The starting design was a 91-residue minibinder that lay against a small ubiquitin-related modifier (SUMO) from Chlamydomonadales, touching it mainly through two strands and a helix. All structures and binding outcomes here were computed by a model, not measured.

Target sequence: MADVKAEAKAEVINITIKTSDGEVAFKIKKSTKMSKVFAAYAQKKGVPEGHYRFVLDGARIGNDVTAAEIGLEDGDSIDAYVEQLGG

Starting binder: SPATYRSPDGYEIIIYNVRLVELGGRPFLHVILRARRGGRLIADDVYIPLNDAQRRLYLEGRLRPEEVDRRELVAKILEILEKLERRRRRQ

This is the structural model for those sequences.
């Protein structure tokens, strides 16, 4: 038995993850856990999970949230960074 | 010790630390925080680009993140939180 909220989370969106090296596009459901997206990105880049920090509108995106929970919409971009401590 | 800030709009922000980090070769203030509204966690780490005065100090090696004005910092944090909340209201 489906409800309106469950159907909305099934909605598919196209997003990009941007680095200095370029962009990678993902087609994901709004119900997708962001950890899955970030793991796929790290795998594509040949680096361990946890290598990047992922940022949306200045706020870090946690791993245990869905695209819907952070209000991600079709056409949105996420910035991926390798953090270096400054001084 | 953490500092707590409350806004008239119901945000509660606890700042634990402010660090200077580089993301993609550009400097940011990395604020380690917990931001809530109505008991619900909104955000827990934010990255704020340096303003012009801070950037000048940074280039001189004189920027001390622990000395950044907390009211100015909170204002920037609130801007970020409102953007996140606007995304959630669009659903």
């Amino acid at each position: 038995m489906a409800d309106v909220k469950a159907e909305a989370k099934a909605e598919v969106i196209n997003i990009t993850i941007k680095t200095s090296d370029g962009e990678v596009a993902f087609k994901i459901k709004k119900s997708t856990k962001m950890s899955k997206v970030f793991a796929a990105y790290a795998q594509k880049k040949g680096v361990p999970e946890g290598h990047y920090r992922f940022v949306l509108d200045g706020a870090r995106i946690g791993n245990d949230v869905t695209a819907a929970e952070i209000g991600l919409e079709d056409g949105d971009s996420i910035d991926a960074y390798v953090e270096q401590l400054g001084g | 010790s953490p500092a707590t800030y409350r806004s008239p709009d119901g945000y509660e922000i606890i700042i634990y630390n402010v660090r200077l980090v580089e993301l993609g070769g550009r400097p940011f203030l990395h604020v380690i925080l917990r931001a809530r509204r109505g008991g619900r966690l909104i955000a827990d780490d934010v990255y704020i680009p340096l303003n012009d005065a801070q950037r000048r100090l940074y280039l001189e090696g004189r920027l001390r993140p622990e000395e950044v004005d907390r009211r100015e910092l909170v204002a920037k944090i609130l801007e970020i939180l409102e953007k996140l909340e606007r995304r959630r209201r669009r659903q």

The binder's second strand ran along the target's C-terminal stretch, where binder L20 and E22 made backbone hydrogen bonds to target G86 and Q84. On its fifth strand, D45 and Y47 did the same with target R60 and G58. Its second helix covered that same target loop with I80, K83 and L84, while R87 formed salt bridges to the target's D57 and D76.

Put simply, L84R, in that helix, left the binder predicted to stick about as tightly as before. Leucine had rested against the target's A59, whereas arginine only grazed it. The pose shifted and binder L23 reached target V55 and D79, which may have offset the loss. The starting sequence remained the working design.

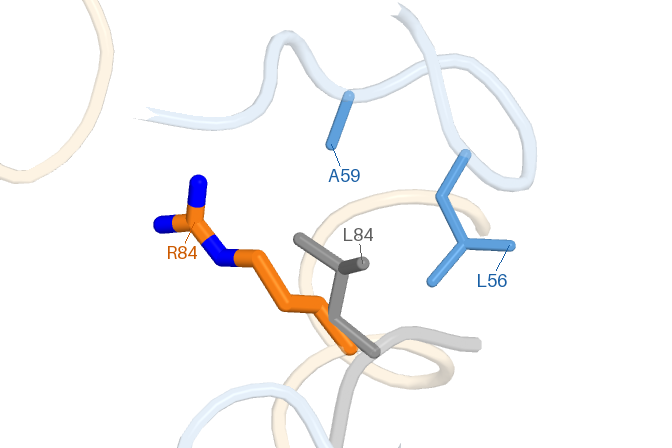
L84R near target L56 and A59, with the old side chain in gray, the new one in orange and target residues in blue. Each close-up shows one of several predicted models, with close polar atoms joined by dashes; the text follows the consensus of the predictions, so the two can differ.

Judged against the working design, the E22Q variant's modelled hold was neither firmer nor looser. On the second strand, glutamine did not keep the backbone hydrogen bond to target Q84, and the one between binder D45 and target R60 also went. Removing the negative charge brought no evident benefit, so glutamate stayed.

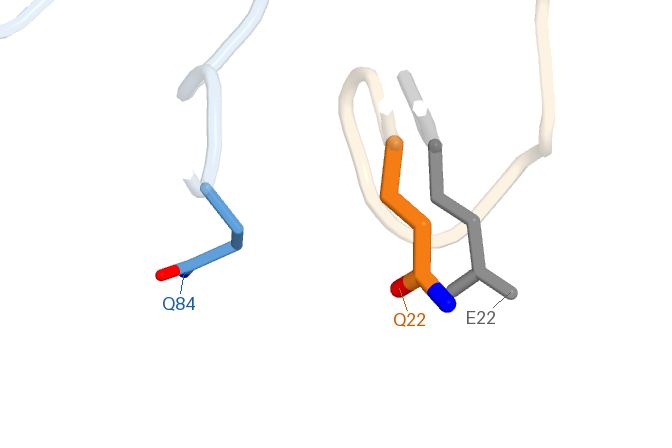
E22Q beside target Q84.

For Y47L, on the fifth strand, the prediction was worse binding. Tyrosine had hydrogen-bonded to target R53, leaned on V55 and paired its backbone with G58. With leucine the model could not place the binder reliably, so the new contacts are unknown. The ring and hydroxyl may both matter on this partly greasy, partly charged surface, and tyrosine was kept.

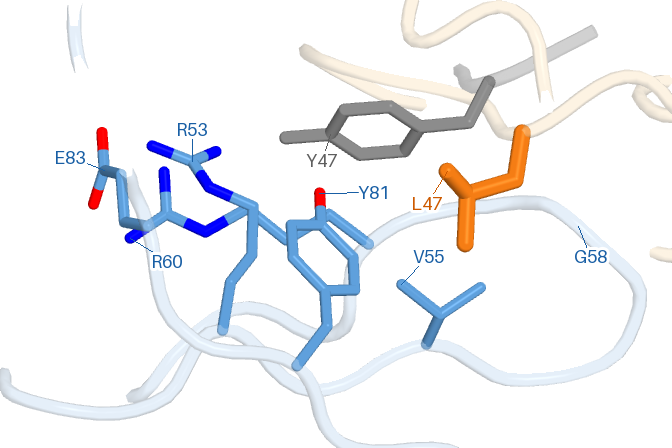
Y47L among target R53, V55, G58, R60, Y81 and E83.

K83F, in the second helix, is worth a look because it impaired predicted binding. Phenylalanine lay against the target's D57 just as lysine had, and the backbone bond from binder D45 to target R60 disappeared. A bulky aromatic ring may be a poor neighbor for an aspartate. It was not adopted.

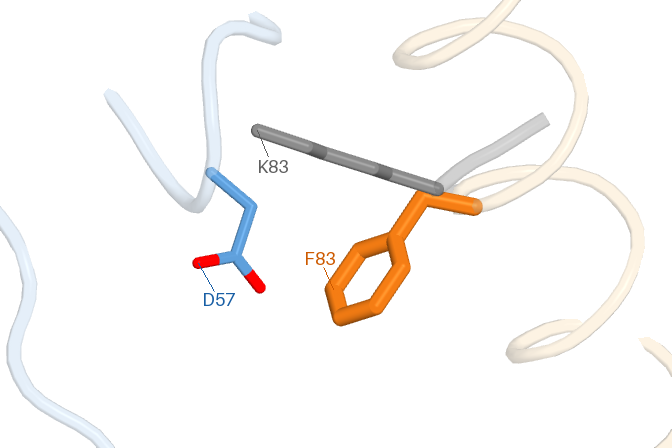
K83F next to target D57.

The K83I change was computed to be neutral. Isoleucine also touched target D57, and the binder's terminal Q91 gained contacts with target A68 and E69. The D45 backbone bond was lost here too, so neither that nor the missing positive charge seems enough to explain phenylalanine's result. Lysine stayed.

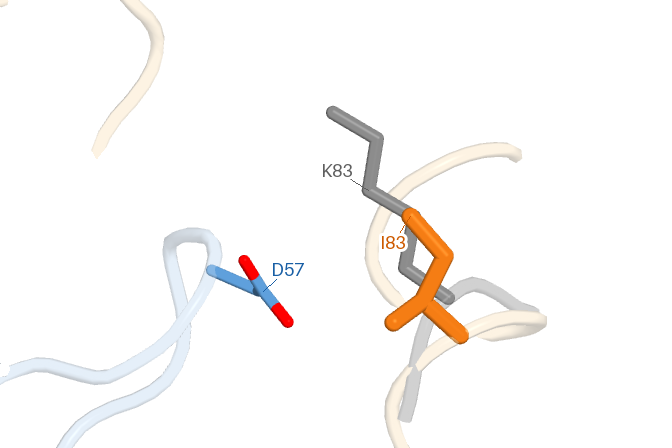
K83I next to target D57.

In short, K83R left the expected grip on the target as it was. Arginine kept the contact with target D57 and added a hydrogen bond to its backbone, to no clear advantage, so it was not carried forward. The position apparently accepted either basic or aliphatic side chains.

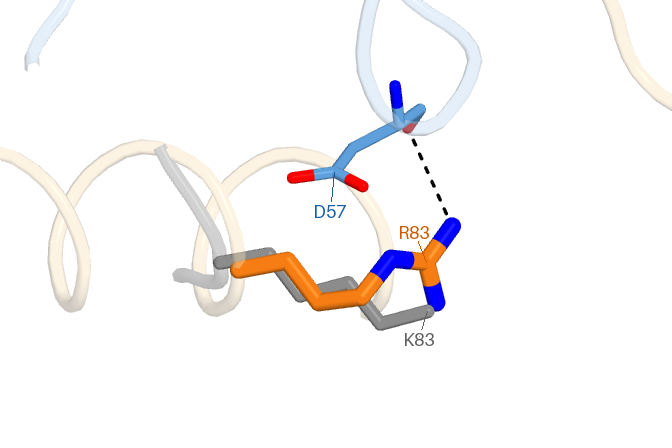
K83R next to target D57.

Compared with the working design, the I48V variant had much the same predicted hold. Although position 48 follows Y47 on the fifth strand, neither side chain touched the target consistently. The D45 backbone bond again dropped out without apparent cost, and isoleucine was retained.

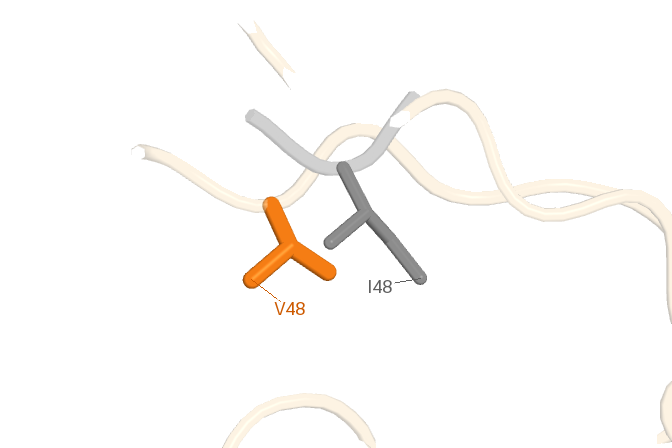
I48V, with no target residue close enough to be drawn.

For R26D, on the third strand, the model's verdict was better binding. Arginine had only brushed target Y81, aspartate made no lasting contact, and binder R87 lost a hydrogen bond to the backbone of target G71. The contacts do not explain the gain, though reversing the charge might have acted at a distance or on the binder's own fold. R26D entered the working design.

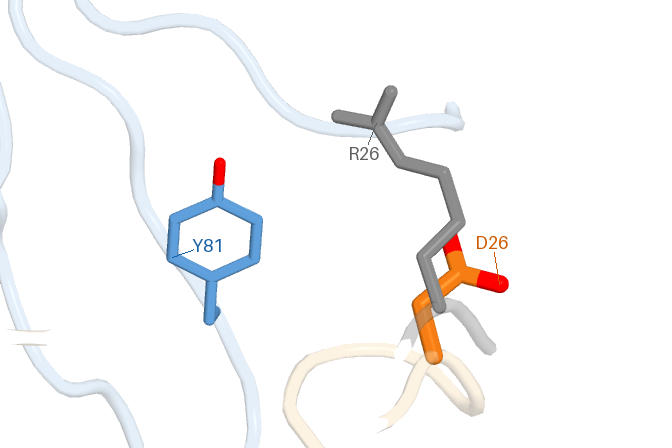
R26D near target Y81.

D9S deserves a look because it did not move predicted binding. Neither residue in this binder loop engaged the target, yet the pose shifted. The second strand lost its backbone bonds to target Q84 and G86, while binder Y47 gained a hydrogen bond to target Y81 and L23 reached V55. These changes may have cancelled out, and aspartate stayed.

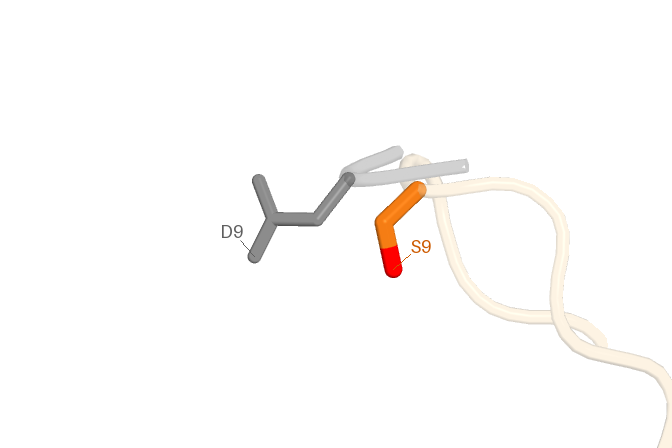
D9S, with no target residue near enough to be shown.

The E22R change helped binding in the model. Arginine preserved the backbone pairing with target Q84, added another hydrogen bond to that residue, and lay along both Q84 and the terminal G87, bonding to the latter's backbone. Binder Y58 also met G87. Since glutamine had achieved nothing here, the benefit probably came from arginine's reach or positive charge more than from removing the acid. E22R joined R26D in the working design.

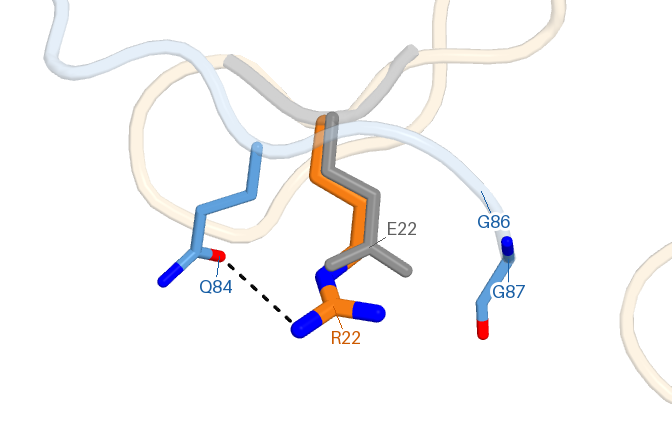
E22R alongside target Q84, G86 and G87.

Put simply, I80R, in the second helix, was predicted to make the binder stick far less tightly. Isoleucine had sat against target G58, but arginine scarcely reached G58 or D57. Nearby, binder V46 lost target A59 and D45 lost its backbone bond to R60, while L20 came away from target G87. Glycine exposes a flat piece of backbone that a compact nonpolar side chain can cover, and a long charged one likely disturbed that fit. Isoleucine was kept.

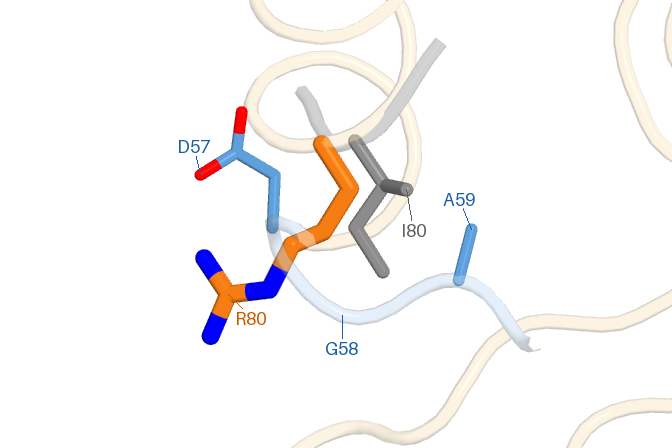
I80R facing target D57, G58 and A59.

Against the working design, the H30K variant's computed hold was far firmer. Histidine, on the third strand, had hardly touched target E83, whereas lysine lay against it and formed a salt bridge. Binder Y47 also came onto E83, and L84 onto target D57. The gain came even though the lysine sat near the target's positive R53, binder R19 gave up its own salt bridge to E83, and R22 lost the hydrogen bonds it had added. A flexible, reliably charged side chain at position 30 seems to be a better partner for that glutamate. H30K was carried forward.

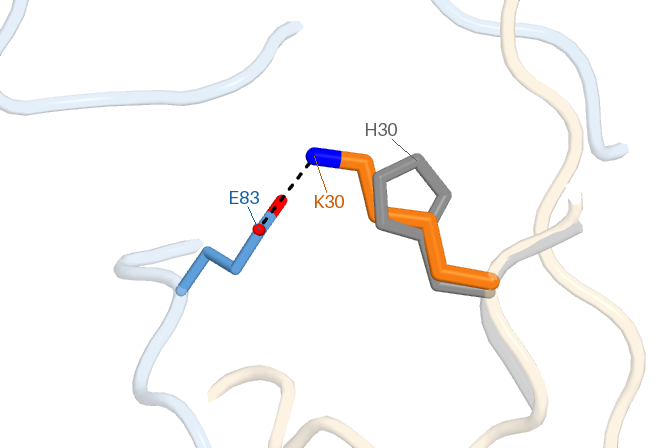
H30K beside target E83.

For D44Y, in the loop before the fifth strand, the prediction was no real difference in binding. The salt bridge to target R60 gave way to a hydrogen bond, with the tyrosine resting against R60 and G62. Binder K30 now lay near the like charge of R60, and Q91 lost a hydrogen bond to target A68. The broader contact may have balanced these costs, and aspartate stayed.

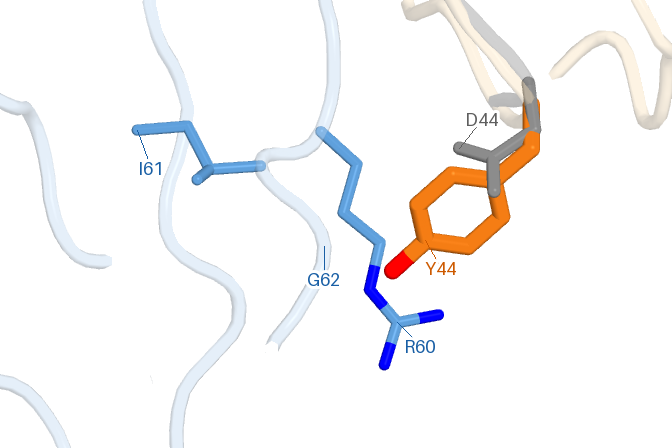
D44Y by target R60, I61 and G62.

L23N, on the second strand, merits a look because it weakened modelled binding. Leucine had lain across target Y81 and E83. Asparagine kept Y81 and hydrogen-bonded to the backbone of V82, but lost E83, as did binder V21, while L84 left target D57. Binder F28 and Y47 gained contact with Y81, and R87 regained its bond to target G71, but evidently not to enough effect. The spot probably suits nonpolar cover better than a small amide, so leucine remained.

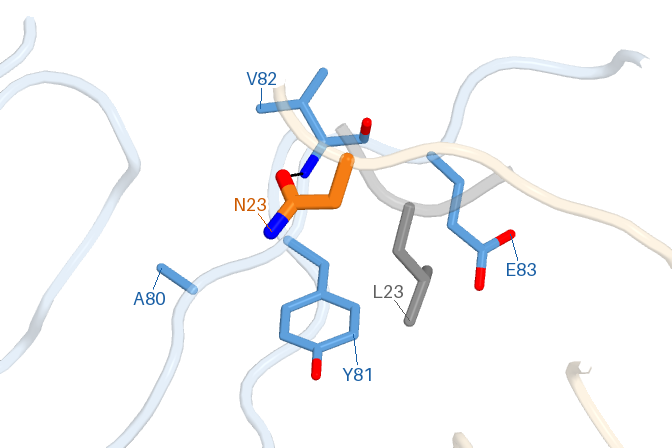
L23N along target A80, Y81, V82 and E83.

The Q91K change, at the binder's C-terminus, was neutral for predicted binding. Glutamine had hydrogen-bonded to the backbone of target A68 and touched G71, while lysine merely skimmed E73. Those terminal contacts apparently contributed little, and the replacement was not taken up.

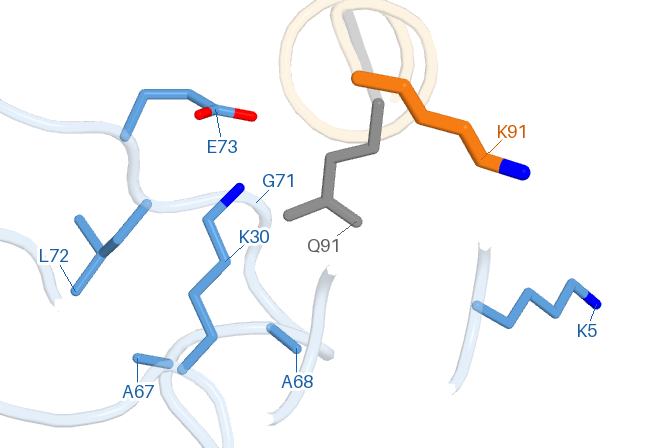
Q91K near target A68, G71 and E73.

Simply put, D44E left the binder expected to stick just as before. The longer glutamate made the same salt bridge with target R60, suggesting that this loop position had room to adjust. The working design kept aspartate.

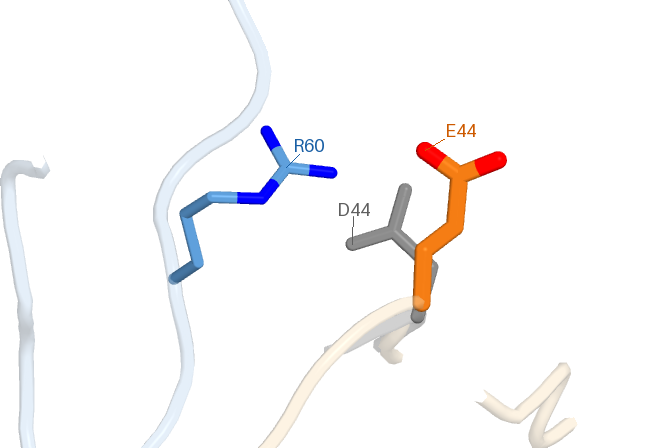
D44E beside target R60.

The best design overall carried E22R, R26D and H30K. It was predicted to bind far better than the start, with a confidently modelled interface.

Final binder: SPATYRSPDGYEIIIYNVRLVRLGGDPFLKVILRARRGGRLIADDVYIPLNDAQRRLYLEGRLRPEEVDRRELVAKILEILEKLERRRRRQ

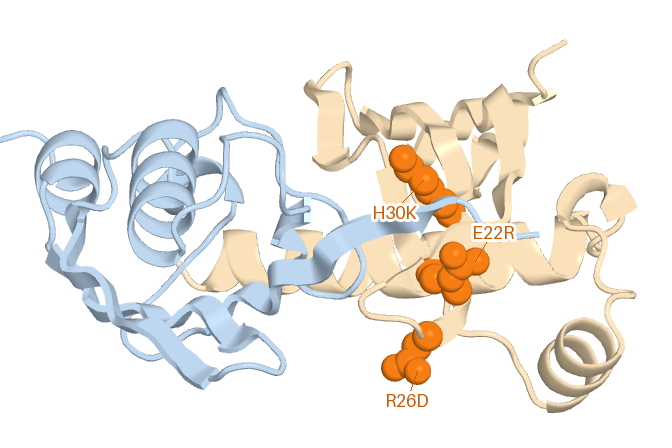
The final complex, with the target in pale blue, the binder in pale orange and side chains that differ from the start as orange spheres.

The predictions favor a binder that grips both the target's D57 to R60 loop and its stretch from Y81 to the tail. At the loop, they favor a compact nonpolar residue at binder position 80 over target G58, and tyrosine at 47 against target V55 and E83. Binder D45 and R87 supplied salt bridges to target R60 and to D57 and D76, though neither was itself replaced. Along the other stretch, they favor lysine at binder 30 facing target E83, arginine at 22 beside target Q84, and leucine at 23 over target Y81. Aspartate was preferred to arginine at binder 26, for reasons that remain unclear.

Binder positions 9, 44, 48, 84 and 91 tolerated the replacements tried, and extra hydrogen bonds alone did not reliably improve modelled binding. The predictions argue against a long charged side chain at 80, trading the tyrosine at 47 for leucine, a small polar residue at 23 and an aromatic ring at 83.